User: The target is a CarD-like/TRCF RNAP-interacting domain-containing protein from Lachnospiraceae.

Target sequence: MFEIGDYIIYGNHGVCRVEDIGGLNIPGVDQSKKCYTLQPVFSKSSTLYTPVDNDKVVMRRVISNEEALELIEQIPDISLIGVENDKQREEAYKEALRHHDCKDWIKIIKTLYVRKQERLSQGKKLTFTDEKYLNIAKDCLFGELSIAMDMNREEVEDLISERLEEVNLV

Starting minibinder: MEKVLEKLAKNGKFTVEEALEIIRAFEEEGGKVHFEGNKVILQSEDFSIMVFNEIENLEELKKILQ

Here is the predicted structure of the unmutated complex.
């Protein structure tokens, strides 16, 4: 059960702030369930309402600052995604994204950085699909960490990139 | 949905073209759209509701969607 003022991950909408909890008072909308009112942190143009017992969308708290620091220290030890062939590559990325978990986003980023180096050695760039999933994982991770650590996206990106360079992953 | 999130990360207002793109993407996922005053309400199959608070030229959008 979340409280007013909590920051949560709400499925594909990313980081949201819980603005209210209660019955839904939107004219023209027939919803009687107790709902969270969510404000996407990185967008002011919309408001989301979801039943508090909605089990069809991932809802979890943004990790703490301490958890974020531990996660960053663990980056070298986080495994790559095992992809055996190109036909299954996109599905593996989709599966890793399903749980909206920071470690899974890091797995995608690390995997695609390794693949980027492999393709560069062949005179190639990442595919459109590779770039799509890399950007999704980066947006998700950097969005959550920026809230968890009270940093802007650029500061988070620099911190993560520095950590990846220290372990010679690129 | 990812396209919807990208559009939402922009300005506080949407053009008619941007709004149509978002609405069509939402409807492809089984969502429903209706209007309340100057707001556009998108309701998903999962009973989640998204309310857009600022759309430029809302009357033009209404005419296109009928």

The structures and outcomes here are all computed, with no measured affinities behind them.

If the binder gets I49E and E56K, what happens to binding?

Expert: Predicted binding decreases. Position 49 is in the third strand and 56 in a loop, but neither design settles into a reliable pose, so contacts cannot explain the drop. The starting design remains the parent.

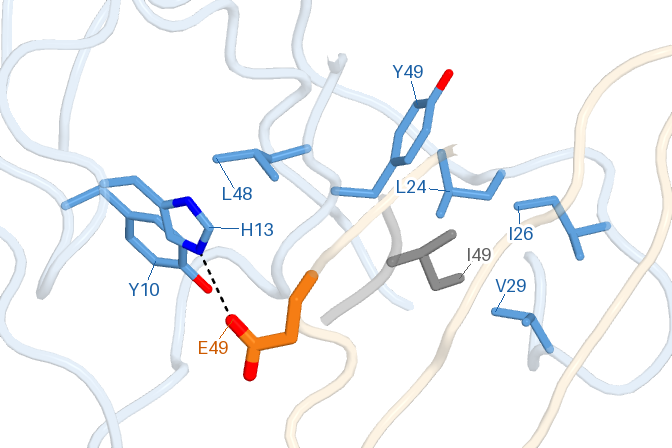
I49E near target Y10, L48 and Y49, with the old side chain gray, the new one orange and target residues blue. These views use one predicted model apiece and draw its polar contacts as dashes; some don't hold up in repeat predictions, and the text doesn't count them.

User: After I41L, I49E, V51S and N53H, does binding go down?

Expert: No, it is predicted to stay about level. These edits to the second and third strands and the following loop leave the binder's placement just as uncertain. None is kept.

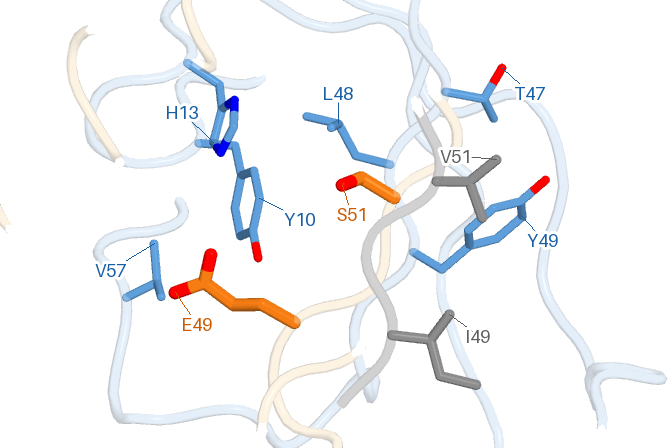
I49E and V51S near target T47, L48 and Y49, with the old binder overlaid on the new pose.

User: Would the L8Q mutant bind less well than the parent?

Expert: No, it is predicted to bind better. A credible pose emerges, with Q8, in the loop after the first helix, hydrogen bonding to the backbone of target H13. Leucine's side chain cannot do that, so the amide may help anchor the loop. This becomes the parent.

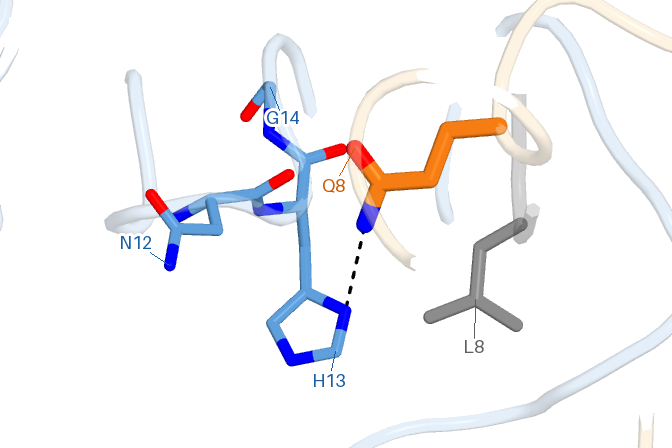
L8Q near target N12, H13 and G14, with the old binder overlaid on the new pose.

User: What do L5Q and K7Y do to binding?

Expert: Predicted binding increases, and both are kept. In the first helix, L5 rested against target N12, which Q5 only grazes. K7 had no lasting partner, whereas Y7 lies against target N12 and H13. Binder V4 also reaches target L97. The ring's broad surface may help, but the edits are not tested separately.

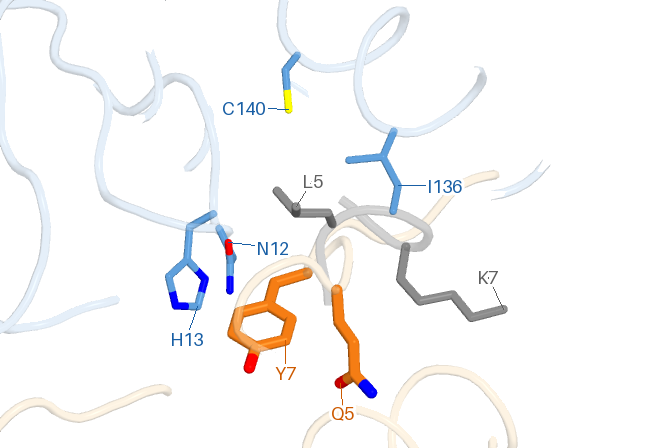
L5Q and K7Y near target N12, H13, I136 and C140.

User: Does binding fall after Q8L?

Expert: Yes, predicted binding falls sharply. The hydrogen bond to target H13 goes, and the pose becomes unreliable again, suggesting that this parent depends on that polar anchor. Q8 stays.

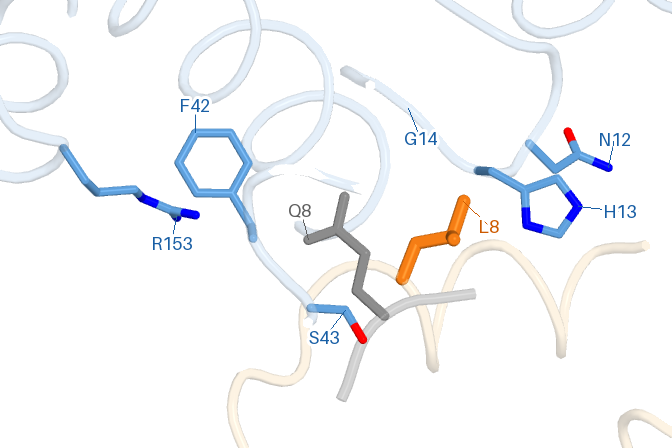
Q8L near target N12, H13 and G14.

User: Would the F47G mutant bind more weakly?

Expert: No, it is predicted to bind more strongly. F47, in the third strand, leaned on target Q31, K33 and P51, while glycine merely brushes the area around P51. However, neighbouring binder D46 gains a backbone hydrogen bond to target N54 and contact with V57. Removing the ring may let this end of the strand settle closer. F47G is carried forward.

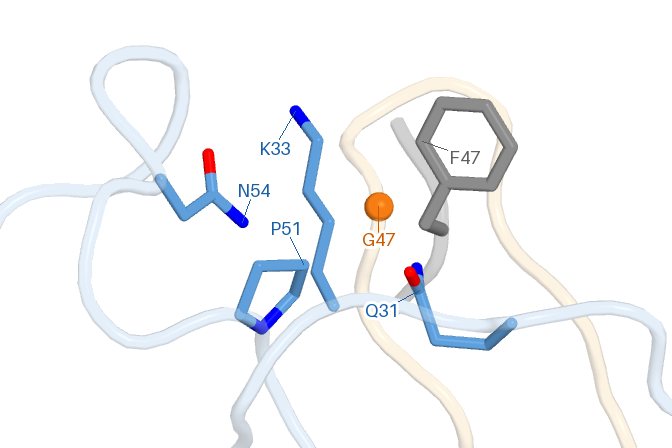
F47G near target Q31, K33, P51 and N54.

User: What happens with Y7H and D46S?

Expert: Predicted binding decreases. By now Y7 only skims the target, as does H7. In the loop, S46 preserves the backbone hydrogen bond to target N54 but loses aspartate's contact with V57. That loss may matter, though Y7H could share the blame. Neither is kept.

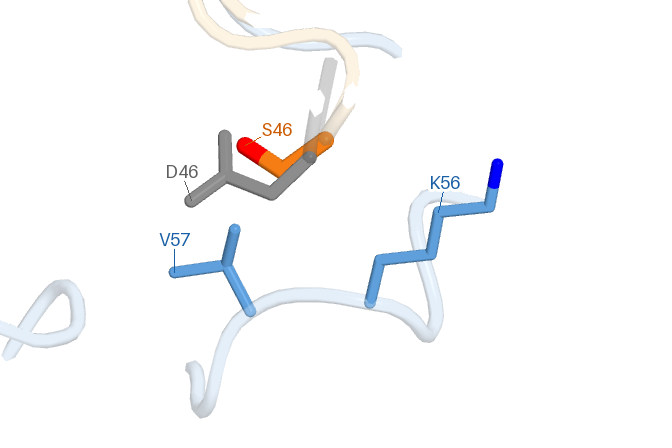
D46S near target K56 and V57.

User: After F14M, F26L, E36R and I49E, does binding go down?

Expert: Yes, steeply in the prediction, and no dependable pose remains. In the parent, loop residue F14 touches target S45 and S46, helical F26 grazes target H13, and strand residue E36 meets target P27. Binder I49 pairs backbones with target Y49 and nestles against its ring and V29. A charge probably suits that greasy spot poorly, but I49E is not isolated. The parent stands.

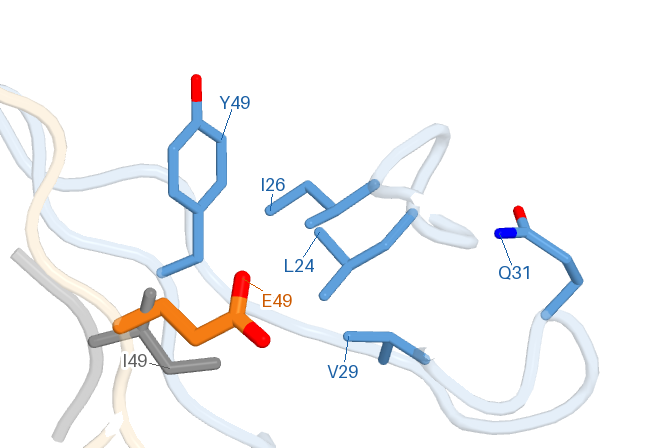
I49E near target L24, I26, V29 and Y49.

User: Would the mutant with G12L and F52L bind less well?

Expert: No, it is expected to bind better, and it becomes the parent. In the loop, L12 hydrogen bonds through its backbone to target S45, as glycine did, and adds contact with target K44. The binder repositions, bringing its K13, F14 and E18 to that lysine too. Strand position 52 has only faint contacts either way. Gathering around target K44 may help, though neither edit can take sole credit.

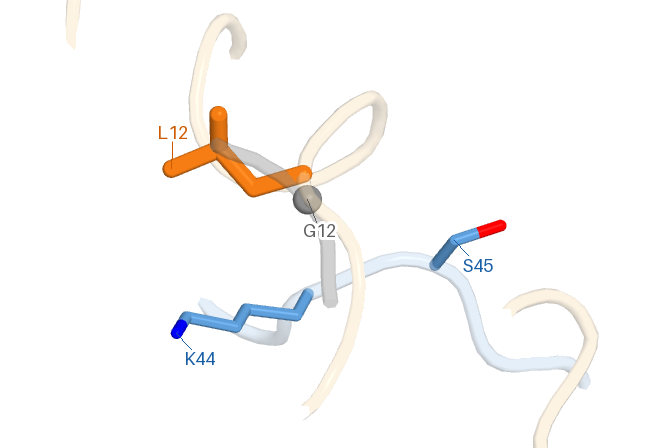
G12L near target K44 and S45.

User: What does K10T do to binding?

Expert: Predicted binding stays put. Both residues make backbone hydrogen bonds with target S43 and S45, which plausibly explains why the side chain matters little in this swap. K10 stays.

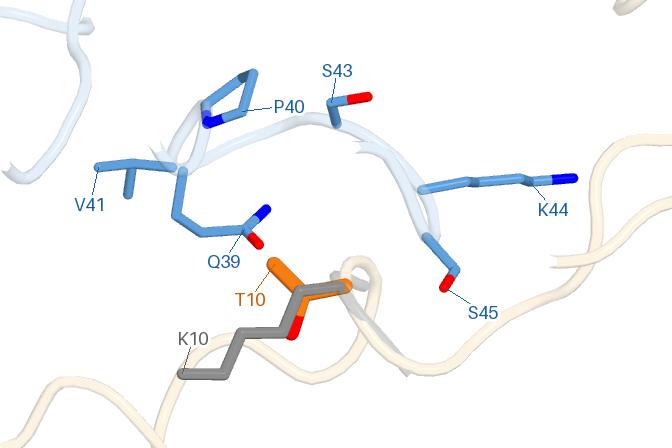
K10T near target S43, K44 and S45.

User: Does N53H bring binding down?

Expert: No, the prediction is about level. Histidine preserves this loop residue's backbone pairing with target S45 and hydrogen bond to T47. It also touches target S46, without evident benefit. The parent keeps N53.

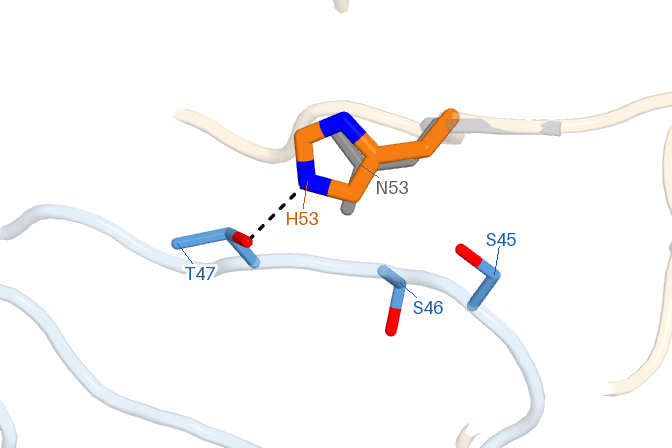
N53H near target S45, S46 and T47.

User: Would a mutant with Q5M, Q8L, L12G and Q43M bind less well?

Expert: No, it is predicted to bind better, and all four are kept. Neither Q5 nor Q8 had a lasting contact in this parent. In a rearranged pose, M5 reaches target N12, L97 and I136, and L8 sits against target H13, D139 and C140. G12 retains a hydrogen bond to target S45, though the contacts around target K44 go. In the second strand, M43 only brushes target V29, which Q43 touched more fully.

Nonpolar side chains plausibly suit the patch around target L97, I136 and C140, but no edit is isolated. Since Q8L alone was harmful earlier, its effect appears to depend on the surrounding sequence and pose.

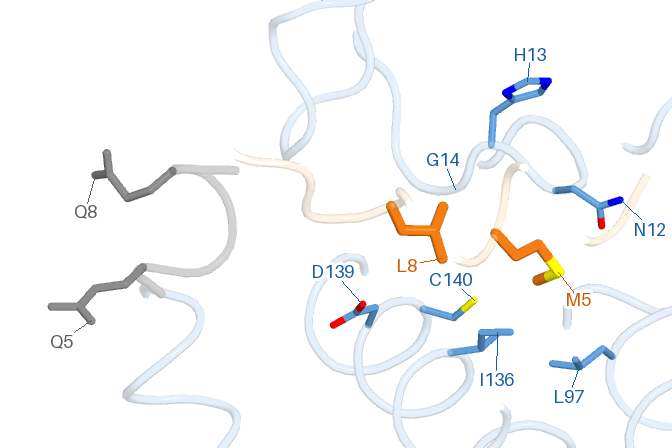
Q8L and Q5M near target H13, L97, I136 and C140, with the old binder overlaid on the new pose.

User: What happens with A9I, F14L, E36S and D46G?

Expert: Predicted binding drops heavily. Loop residue I9 makes firmer contact with target D139 than alanine did, but L14 loses target S46, and S36 loses a faint touch on target P27. G46 gives up aspartate's contacts with target N54, K56 and V57. The cost may be spread across these losses. All are discarded.

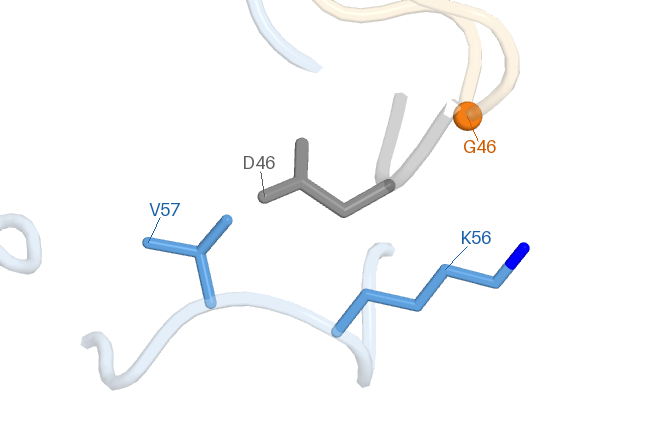
D46G near target K56 and V57.

User: After K10Y, does binding go down?

Expert: Yes, predicted binding declines. Binder K10 paired backbones with target F42, whereas tyrosine lies against target Q39, P40 and V41. The binder moves, and its M1 and V4 lose hold of target N12. Where the small threonine was tolerated in an earlier parent, a bulky ring may pull the loop out of place. K10 remains.

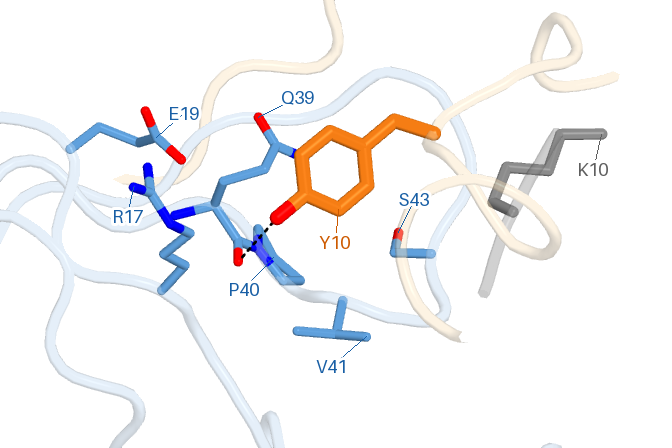
K10Y near target Q39, P40 and V41, with the old binder overlaid on the new pose.

User: Would the V4N mutant bind less well than the parent?

Expert: Yes, less well by prediction. Valine fits against target N12 and H13, while asparagine makes only glancing contacts. Binder M5 also loses target L97 and I136, and binder L8 loses target H13. A polar residue here seems to unseat the first helix, so V4 stays.

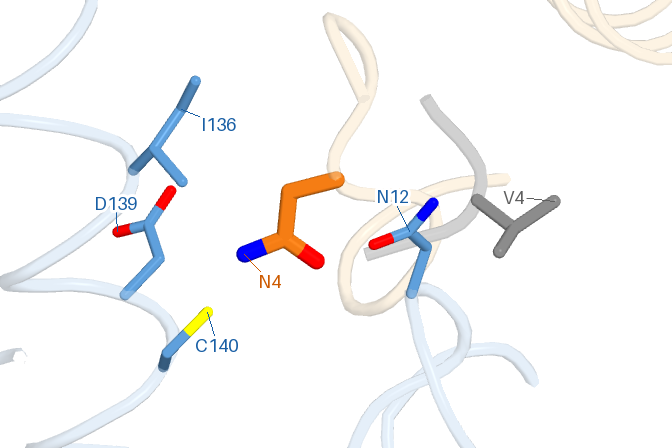
V4N near target N12, I136, D139 and C140, with the old binder overlaid on the new pose.

User: What do M1R, E2D, D46S and M50N do to binding?

Expert: Predicted binding decreases greatly. At the N-terminus, R1 loses the backbone hydrogen bond to target N12, and D2 trades a salt bridge with target K94 for one with K132. Binder S46 lacks aspartate's contacts with target K56 and V57. In the third strand, N50 still touches target L48 but misses H13, which the longer methionine reached. Any of these could contribute, and none is kept.

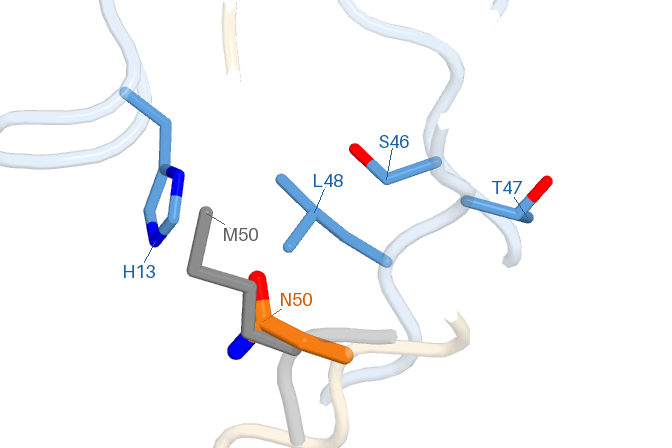
M50N near target H13, T47 and L48.

User: Does binding fall after G47Y?

Expert: Yes, the predicted fall is large. Tyrosine presses against target K33 and P51, much as phenylalanine did, and binder D46 loses its contacts with target N54 and V57. Both aromatics fare worse than glycine, suggesting that a ring here props the neighbouring loop away from the target. G47 stays.

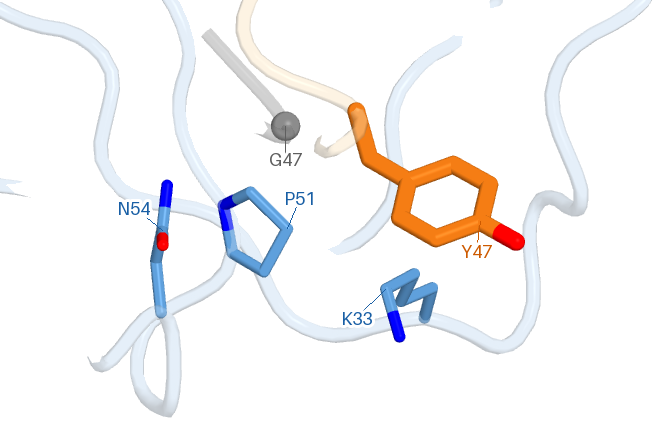
G47Y near target K33, P51 and N54.

User: Would a mutant with K10S, I49G, M50A and N53I bind less well?

Expert: Yes, far less well in the prediction, with no trustworthy pose left. The parent's K10, I49 and N53 pair backbones with target F42, Y49 and S45, respectively. Trimming binder I49 and M50 removes side chains that cover target Y49, H13 and L48, and isoleucine cannot offer asparagine's polar group to target T47. The strand probably loses its grip, though the edits' shares are unknown. The parent is unchanged.

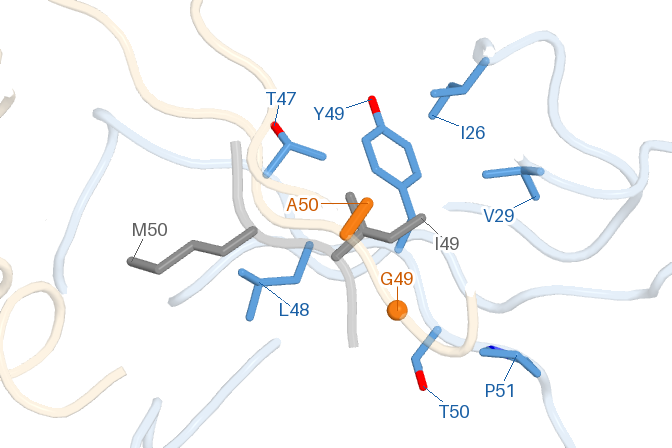
I49G and M50A near target T47, L48 and Y49.

User: Which design is best overall, and what does this target want?

Expert: The best carries L5M, K7Y, Q43M, F47G and F52L relative to the start. It has a confidently modelled interface and far better predicted binding.

Its sequence is: MEKVMEYLAKNGKFTVEEALEIIRAFEEEGGKVHFEGNKVILMSEDGSIMVLNEIENLEELKKILQ

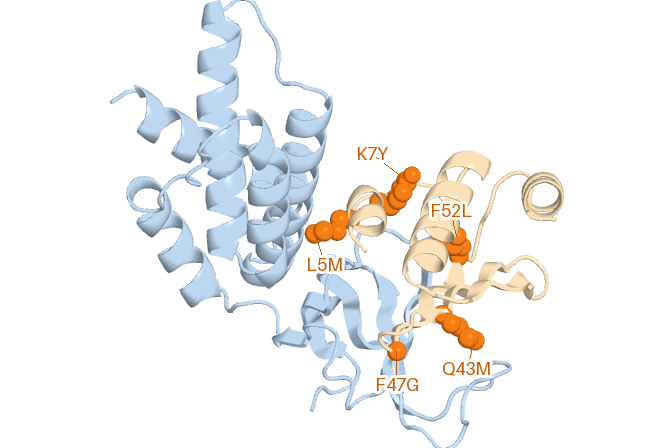
The final complex, with the target pale blue, the binder pale orange and side chains that differ from the start as orange spheres.

The predictions favor a binder strand that pairs with the target's backbone, through binder I49 and V51 opposite target Y49 and T47. Nonpolar side chains at binder 49 to 51 cover target Y49, L48 and H13, although these positions were only changed alongside others. At one end, they favor glycine at binder 47, apparently letting D46 reach target N54, K56 and V57. At the other, binder 53 accepts asparagine or histidine, each able to hydrogen bond to target T47.

They also favor a nonpolar face formed by binder V4, M5 and L8 against target N12, H13, L97, I136 and C140, flanked by salt bridges from binder E2 and E6 to target K94 and K132. Leucine at 8 suits this final arrangement, while earlier parents preferred glutamine. The following loop holds on through the backbone at binder 10 and 12, with F14 against target S45 and S46.

The clearest things to avoid, by these predictions, are aromatic rings at binder 47, tyrosine at 10 and asparagine at 4. Charging or trimming I49, shortening M50 and replacing D46 also look unfavorable, though that evidence comes only from combined edits.